User: The target is a bacterial DUF4313 domain-containing protein.

Target sequence: MYYELQPLRIQAGWKVEYNNFSEYDIDEHGESDIHELNEDLLRLYNEKENLIIDLGWYPAYDANGNYILELFKNNEWGSPLERIISKSKTKIVNDIEKWVCYGFLEKYL

Starting antibody Fv, numbered sequentially along each chain (H: marks heavy, L: light, and target residues have no prefix): VH: QVQLVQSGAEVKKPGASVKVSCKAFGYTFTDSIMHWVRQAPGQGLEWVGWIVAKSGLTRYAQKFQGRVTMTRDTSISTAYMELSRLRSDDTAVYYCARDLEILRKSGLDYWGQGTMVTVSS VL: DIQMTQSPSSVSASVGDRVTIACQASQSAWMRENWYQQRPGKAPQLLIYKISTLQSGVPSRFSGSGSGTDFTLTINSLQPEDFATYYCQQLLLGIATFGGGTKLEIK

Here is the predicted structure of the unmutated complex.
Amino acid sequence: MYYELQPLRIQAGWKVEYNNFSEYDIDEHGESDIHELNEDLLRLYNEKENLIIDLGWYPAYDANGNYILELFKNNEWGSPLERIISKSKTKIVNDIEKWVCYGFLEKYL
Amino acid sequence: QVQLVQSGAEVKKPGASVKVSCKAFGYTFTDSIMHWVRQAPGQGLEWVGWIVAKSGLTRYAQKFQGRVTMTRDTSISTAYMELSRLRSDDTAVYYCARDLEILRKSGLDYWGQGTMVTVSS
Amino acid sequence: DIQMTQSPSSVSASVGDRVTIACQASQSAWMRENWYQQRPGKAPQLLIYKISTLQSGVPSRFSGSGSGTDFTLTINSLQPEDFATYYCQQLLLGIATFGGGTKLEIK
């Protein structure tokens, strides 16, 4: 099955390192295309602030898994500033679009 | 104790097939992705592919596509790699290695002891 | 295709020295970079994962660092048991890619 990329409203200043985050939603499409859900769905990098937004599904290829969305600053991989664990694609999309905005990020600058 | 135990060495002729097994101990096999990695004598590590233990979903390196088949039997916690149409440059040690997704590691944390496959006429 | 370029291909050093091994990826993987140690005649062993996190049981003289496409493994105060070949690895987009290896000889 073929899925288009998930539309996202991403602010200027963010580079897409890679994007495999498709419109596939396990709650809508079922489990037959579970290969769409792996650790490497989306990575956004803000060079000015040295921020990374990282999205994956864990365990990879497992219908009982979850999205994990994390925000990192200054290469501090063991200490994310934010972490969301959710099976809800709608919540994840909303949180990505929130996290890229200055109003949200201000507290970490 | 996490342990991966592989089948014994094999000697094969060109054109034959080989099937290597990897039995897992000390963890929940279905929580893992099992990778296969080979190493020709005196050479570096070369990724062959992986299998998701729970679902049986596979991914193979392009070089091996069409010649390799990875399977598993969850009832005995065992992964298999079969390589067909063997050639002399398939001579290598073949390793299984665990990728345990539940721990969110990005590395292969435990490796089997290796299986030497020798292809000679 | 992801490529991993590892340097040097070999290094000779004395016990107590500091050794640095470099790895450059053709594509950034941030947090998906790992290091393995392989002693002669043995299977590889995971040394460092997620760029800088030590695997359980790995001595603190080992450290990893890096960002973007450039990664390093550092061994402080080299010991005789550190004679081995070291591999960097990226696991990204369902594909595992290894560097060519660095053979460490202790003199």

Every gain, loss or lack of change discussed here, like every structure, is computed rather than measured. How does the first trial, H:E101L/L:W30R/L:L93N, fare?

Expert: It is predicted to bind worse than the start. Originally, H:E101 lies against E39 and P59, L:W30 against R43, I52, N75 and W77, and L:L93 against Y18. The variant cannot be placed reliably, so its new contacts are unknown.

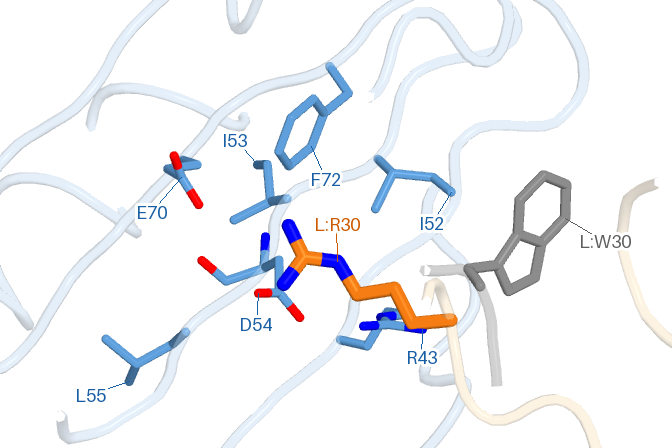
L:W30R laid onto the starting pose near R43 and I52, with the old side chain gray, the new one orange and target residues blue. Each close-up shows one of several predicted models, with close polar atoms joined by dashes; the text follows the consensus of the predictions, so the two can differ.

User: What about H:E101L/L:W30R/L:L93Q?

Expert: This is also a predicted loss against the start, again without a dependable binding geometry. Trading the broad ring of L:W30 for a positive charge near R43 may hurt in both trials, but neither isolates it.

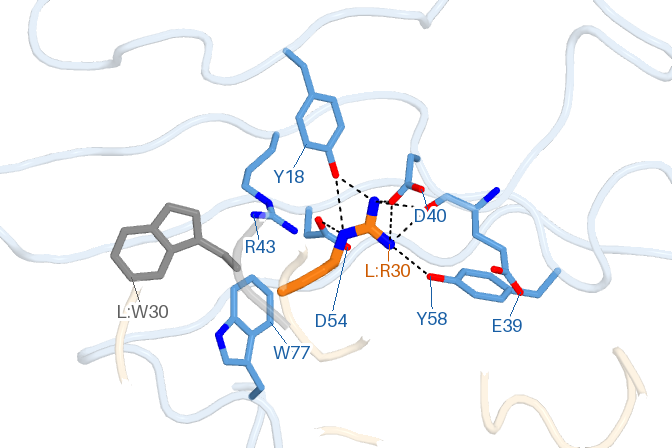
L:W30R with R43, D54 and W77 among the surrounding target residues.

User: And L:R32E alone?

Expert: Predicted binding is reduced. L:R32 forms a salt bridge with D40 and hydrogen bonds to Y58 and the E39 backbone. The variant's placement is uncertain, but glutamate would presumably turn attraction to this acidic pair into repulsion.

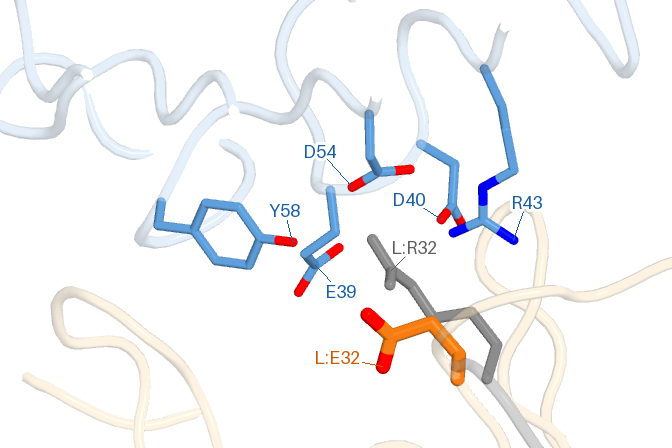
L:R32E beside E39, D40, R43 and Y58.

User: How does H:E101A/L:L91I/L:L92I do?

Expert: It is expected to be a weaker binder, so the start remains the best design so far. Beforehand, H:E101 meets E39 and P59, L:L91 grazes D40, and L:L92 rests on Y18 and D40. A shorter side chain and altered branching could loosen that fit, though there is no trustworthy pose to check.

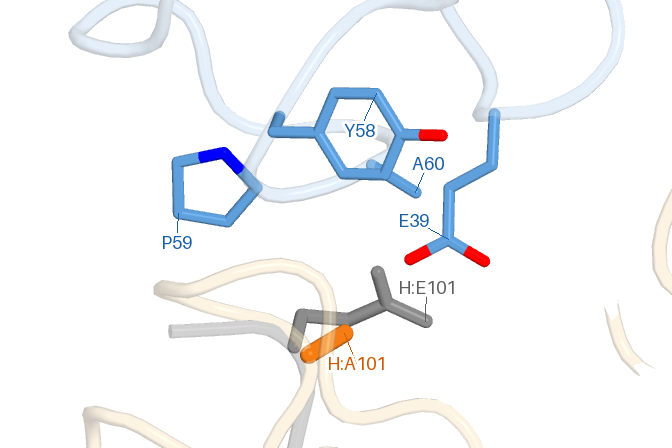
H:E101A near E39, P59 and A60.

User: What happens with H:S55N/H:L57I/H:D99Y?

Expert: It gives a large predicted gain and becomes the best design so far. In CDR-H3, H:D99 holds a negative charge close to E39, whereas tyrosine lies against that glutamate and hydrogen bonds to it. In CDR-H2, H:N55 reaches the Y61 backbone with a hydrogen bond, where serine has no lasting contact. H:I57 only brushes I34 and Y61, giving up leucine's packing on H35 and Y61.

Hydrogen bonds also appear from H:E101 to the A60 backbone and from L:S28 to E17. Relieved repulsion and new polar contacts plausibly explain the result, but the credit belongs to the set.

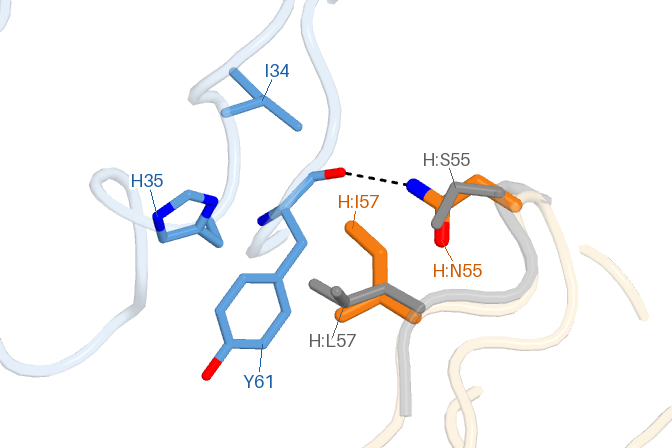
H:L57I and H:S55N beside I34, H35 and Y61.

User: From there, what does H:N55D/H:Y99F/L:L92E do?

Expert: Predicted binding is greatly reduced. No reliable pose emerges, so the reasons are inferred. Aspartate lacks the amide donor that H:N55 can offer the Y61 backbone, phenylalanine lacks the hydroxyl for E39, and L:E92 would put an acid beside D40.

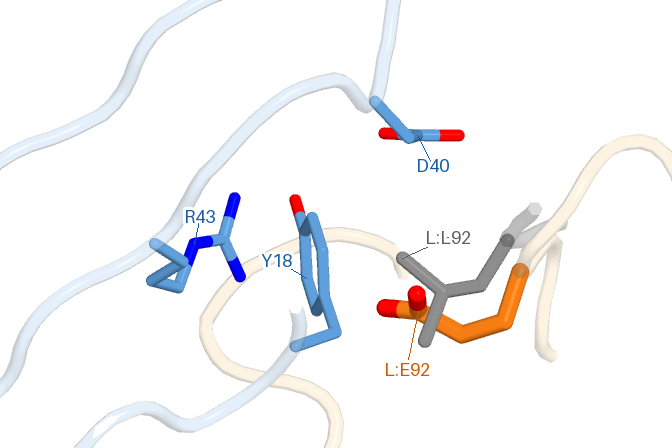
L:L92E laid onto the earlier design's pose near Y18, D40 and R43.

User: And H:I57L/H:L100D/L:L93Q?

Expert: This is predicted to bind far better, and all three substitutions carry forward. H:L57 again covers H35 and Y61. In CDR-L3, L:Q93 exchanges leucine's contact with Y18 for packing against N20 and D40 and a hydrogen bond to N20, keeping its backbone bond to D40. An amide seems well suited to that polar patch, although its contribution is not isolated. Neither residue at H:100 touches the target steadily. Elsewhere, L:W30 and L:R32 gain packing, while H:R104 loses its salt bridge to E70.

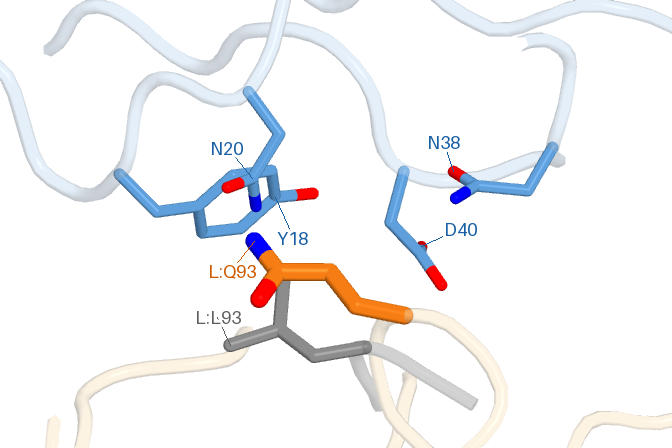
L:L93Q among Y18, N20, N38 and D40.

User: What does H:E101L do by itself?

Expert: Predicted binding is improved, making this the best design so far. Glutamate contacts P59 and hydrogen bonds to the A60 backbone, while leucine simply sits against A60. Removing a charge near acidic E39 probably outweighs the lost bond. The same substitution appears in two earlier losing combinations, so a group's result need not describe each member.

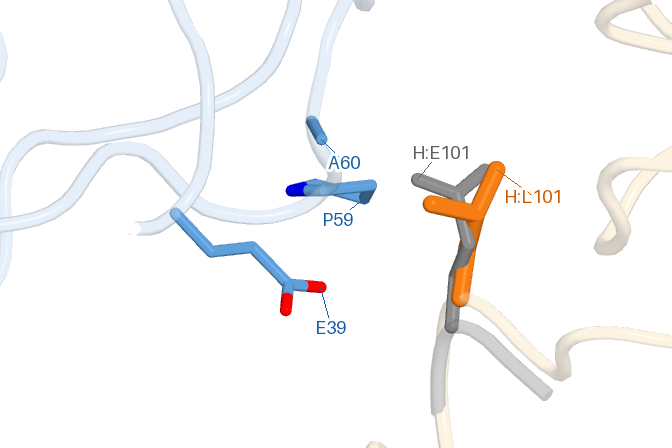
H:E101L beside E39, P59 and A60.

User: How about L:A29L?

Expert: That is a predicted loss. Alanine in CDR-L1 scarcely reaches R43, while the leucine variant hydrogen bonds to it through the backbone, and L:W30 gains packing on R43 and I52. L:Q27 loses its bond to the E17 backbone, but these mixed changes do not clearly explain the outcome.

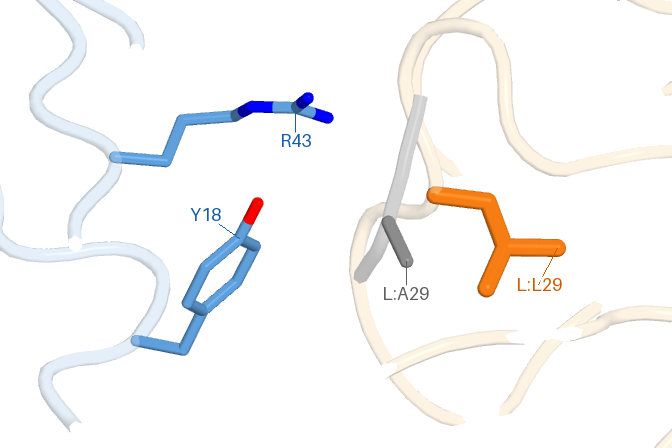
L:A29L near Y18 and R43.

User: What comes of H:I33M/H:K54T/L:S28Y?

Expert: It is expected to be a much weaker binder. H:M33 preserves contact with Y61, but threonine removes the H:K54 salt bridge to D62. L:Y28 leans on E17 in place of serine's hydrogen bond, and L:Q27 loses its bond there too. These polar losses likely outweigh contacts gained in CDR-H3.

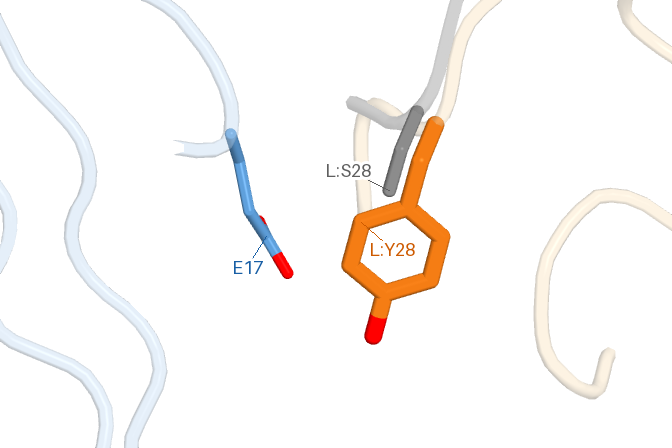
L:S28Y next to E17.

User: And H:L57W/L:Q27I/L:R32H?

Expert: The result is a large predicted loss. H:W57 still meets H35 and Y61, but L:I27 lets go of E17. L:H32 hydrogen bonds to D40 without arginine's salt bridge or its bond to the E39 backbone, and L:Q93 loses its bond to N20. Histidine, shorter and mostly neutral, appears a poor match for this acidic site.

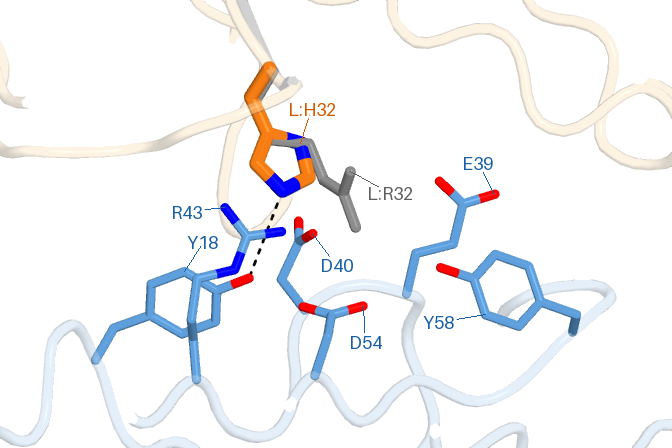
L:R32H with Y18, E39, D40 and R43.

User: What about H:Y99N alone?

Expert: It is predicted to bind worse. Tyrosine's packing and hydrogen bond with E39 both vanish, and H:L101 loses contact with A60. Since asparagine is also neutral, this suggests that tyrosine contributes reach and surface beyond merely replacing an acid.

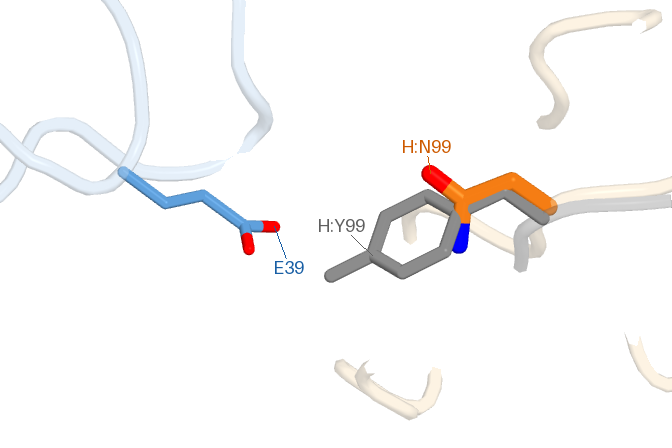
H:Y99N near E39.

User: How does H:I33L/H:L101P/L:R32Y compare?

Expert: Predicted binding is sharply reduced. H:L33 stays on Y61, and H:P101 contacts P59 instead of A60. L:Y32 rests on D40 and hydrogen bonds to Y18, but lacks the salt bridge and the E39 backbone bond. Losing arginine again is a plausible cause, though proline may also constrain CDR-H3.

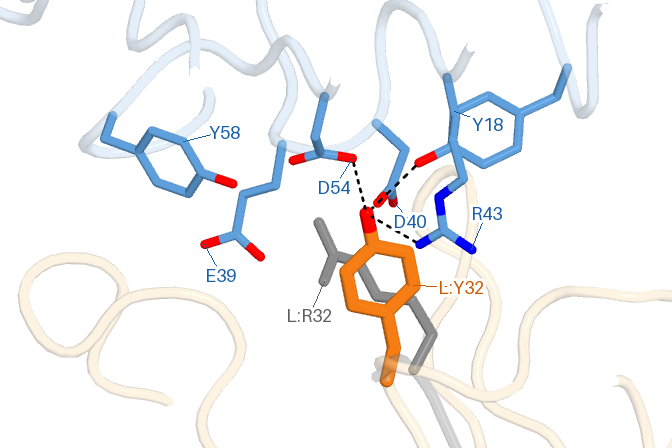
L:R32Y among Y18, E39, D40 and Y58.

User: What does L:L92W do?

Expert: Predicted binding is essentially unchanged, and leucine stays. Tryptophan keeps the contacts with Y18 and D40 and extends to N20. Meanwhile L:Q93 loses its N20 hydrogen bond and D40 packing, and L:Q27 its E17 bond, so the added surface may just offset what it displaces.

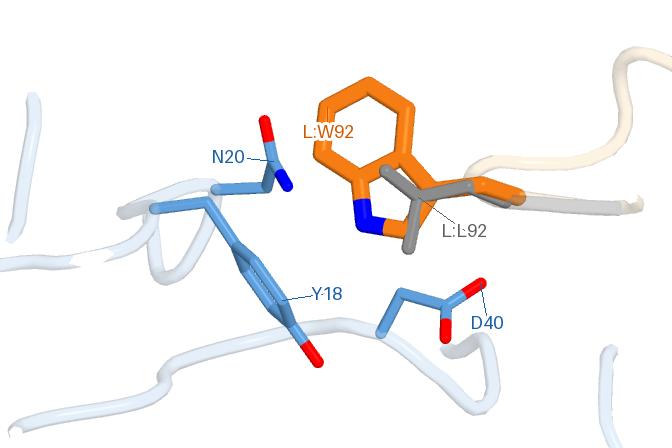
L:L92W beside Y18, N20 and D40.

User: And H:K54N/H:L57A/L:S28D?

Expert: This variant is predicted to bind far worse. H:N54 cannot keep the salt bridge to D62, H:A57 gives up most of leucine's packing, and L:D28 replaces a hydrogen bond to E17 with a like charge. Each could contribute, despite a new backbone bond from H:T58 to H35.

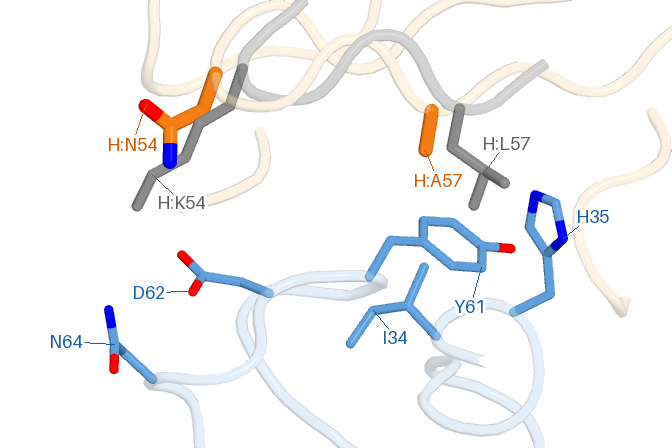
H:L57A and H:K54N near H35, Y61 and D62.

User: What happens with H:I102L/L:W30R/L:S52N?

Expert: It is a predicted loss. H:L102 sits more fully on P59, and L:52 has no steady contact either way. L:R30 keeps the backbone bond to R43 and contact with W77, trades N75 for Y45, and forms a salt bridge with E17. L:Q93 loses packing on D40. The contacts give no clear explanation, though tryptophan's ring may suit the site better.

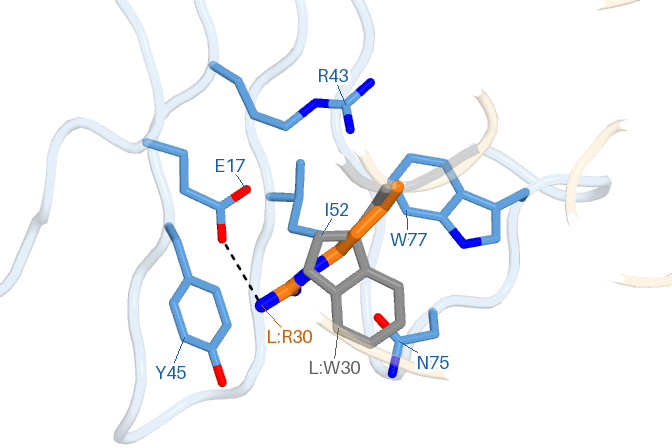
L:W30R with E17, R43, Y45, N75 and W77.

User: How about H:L57I/H:K105G/L:Q93K?

Expert: A weaker binder is expected. H:I57 shifts from H35 and Y61 to I34. L:K93 retains contact with N20 and a backbone bond to D40, but loses glutamine's N20 hydrogen bond without forming a salt bridge. Either change may matter, as may added loop flexibility at H:105, which has no stable target contact before or after.

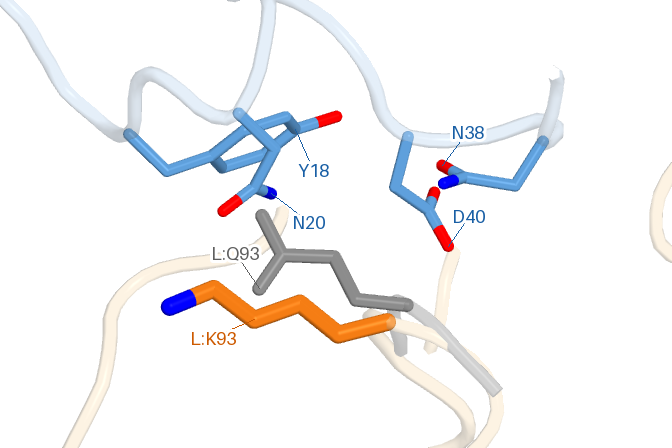
L:Q93K near N20, N38 and D40.

User: And H:L57I/L:W30R/L:M31F?

Expert: Predicted binding is much reduced. H:I57 only skims I34 and Y61. L:R30 again pairs with E17 but leaves N75 and W77, both of which L:F31 now touches, where methionine meets just W77. The L:Q27 bond to E17 and L:Q93 packing on D40 also disappear. Disturbing both chains' contacts at once may account for the size of the loss.

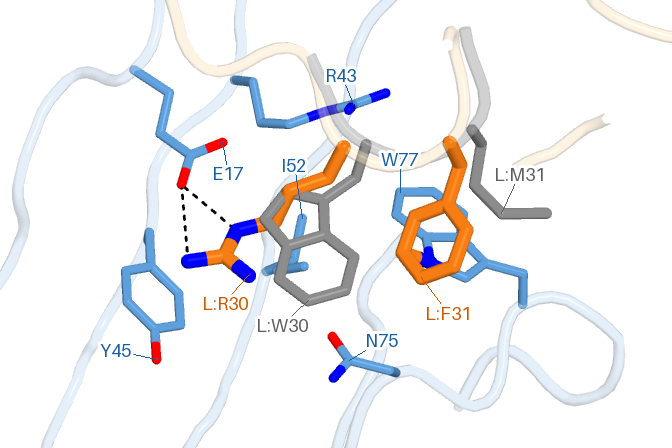
L:W30R and L:M31F among E17, Y45, N75 and W77.

User: Which design is best overall?

Expert: The start plus H:S55N/H:D99Y/H:L100D/H:E101L/L:L93Q. It is predicted to bind far better than the start, with a confidently modelled interface.

Its sequence: VH: QVQLVQSGAEVKKPGASVKVSCKAFGYTFTDSIMHWVRQAPGQGLEWVGWIVAKNGLTRYAQKFQGRVTMTRDTSISTAYMELSRLRSDDTAVYYCARYDLILRKSGLDYWGQGTMVTVSS VL: DIQMTQSPSSVSASVGDRVTIACQASQSAWMRENWYQQRPGKAPQLLIYKISTLQSGVPSRFSGSGSGTDFTLTINSLQPEDFATYYCQQLLQGIATFGGGTKLEIK

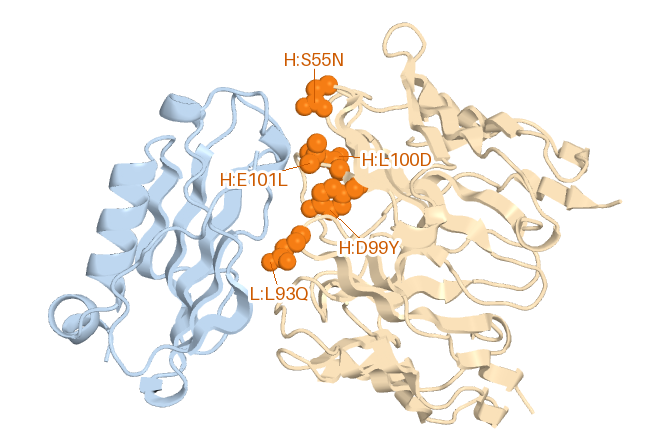
The whole final complex, with the target pale blue, the binder pale orange and side chains that differ from the start as orange spheres.

User: What does this target want from a binder?

Expert: The predictions favor long hydrogen-bonding side chains at acidic E39 and D40, namely positive L:R32 and aromatic H:Y99, with nonpolar H:L101 nearby on A60. Single substitutions support those three choices. L:92 accepts leucine or tryptophan against Y18 and D40.

The other preferences are inferred from combined substitutions and contacts. Y61 is surrounded by hydrophobic H:I33, H:W50, H:V52 and H:L57, while the H:N55 amide bonds to its backbone and H:K54 pairs with D62. On the light chain, the predictions favor neutral polar L:Q93 at N20, L:Q27 and L:S28 at E17, and bulky, hydrophobic L:W30 and L:M31 on W77.

They disfavor acids facing E17, E39 or D40, replacing L:R32, and shortening H:Y99. Every combination that removes H:K54 or puts arginine at L:30 is also a predicted loss, even when that arginine makes a new salt bridge.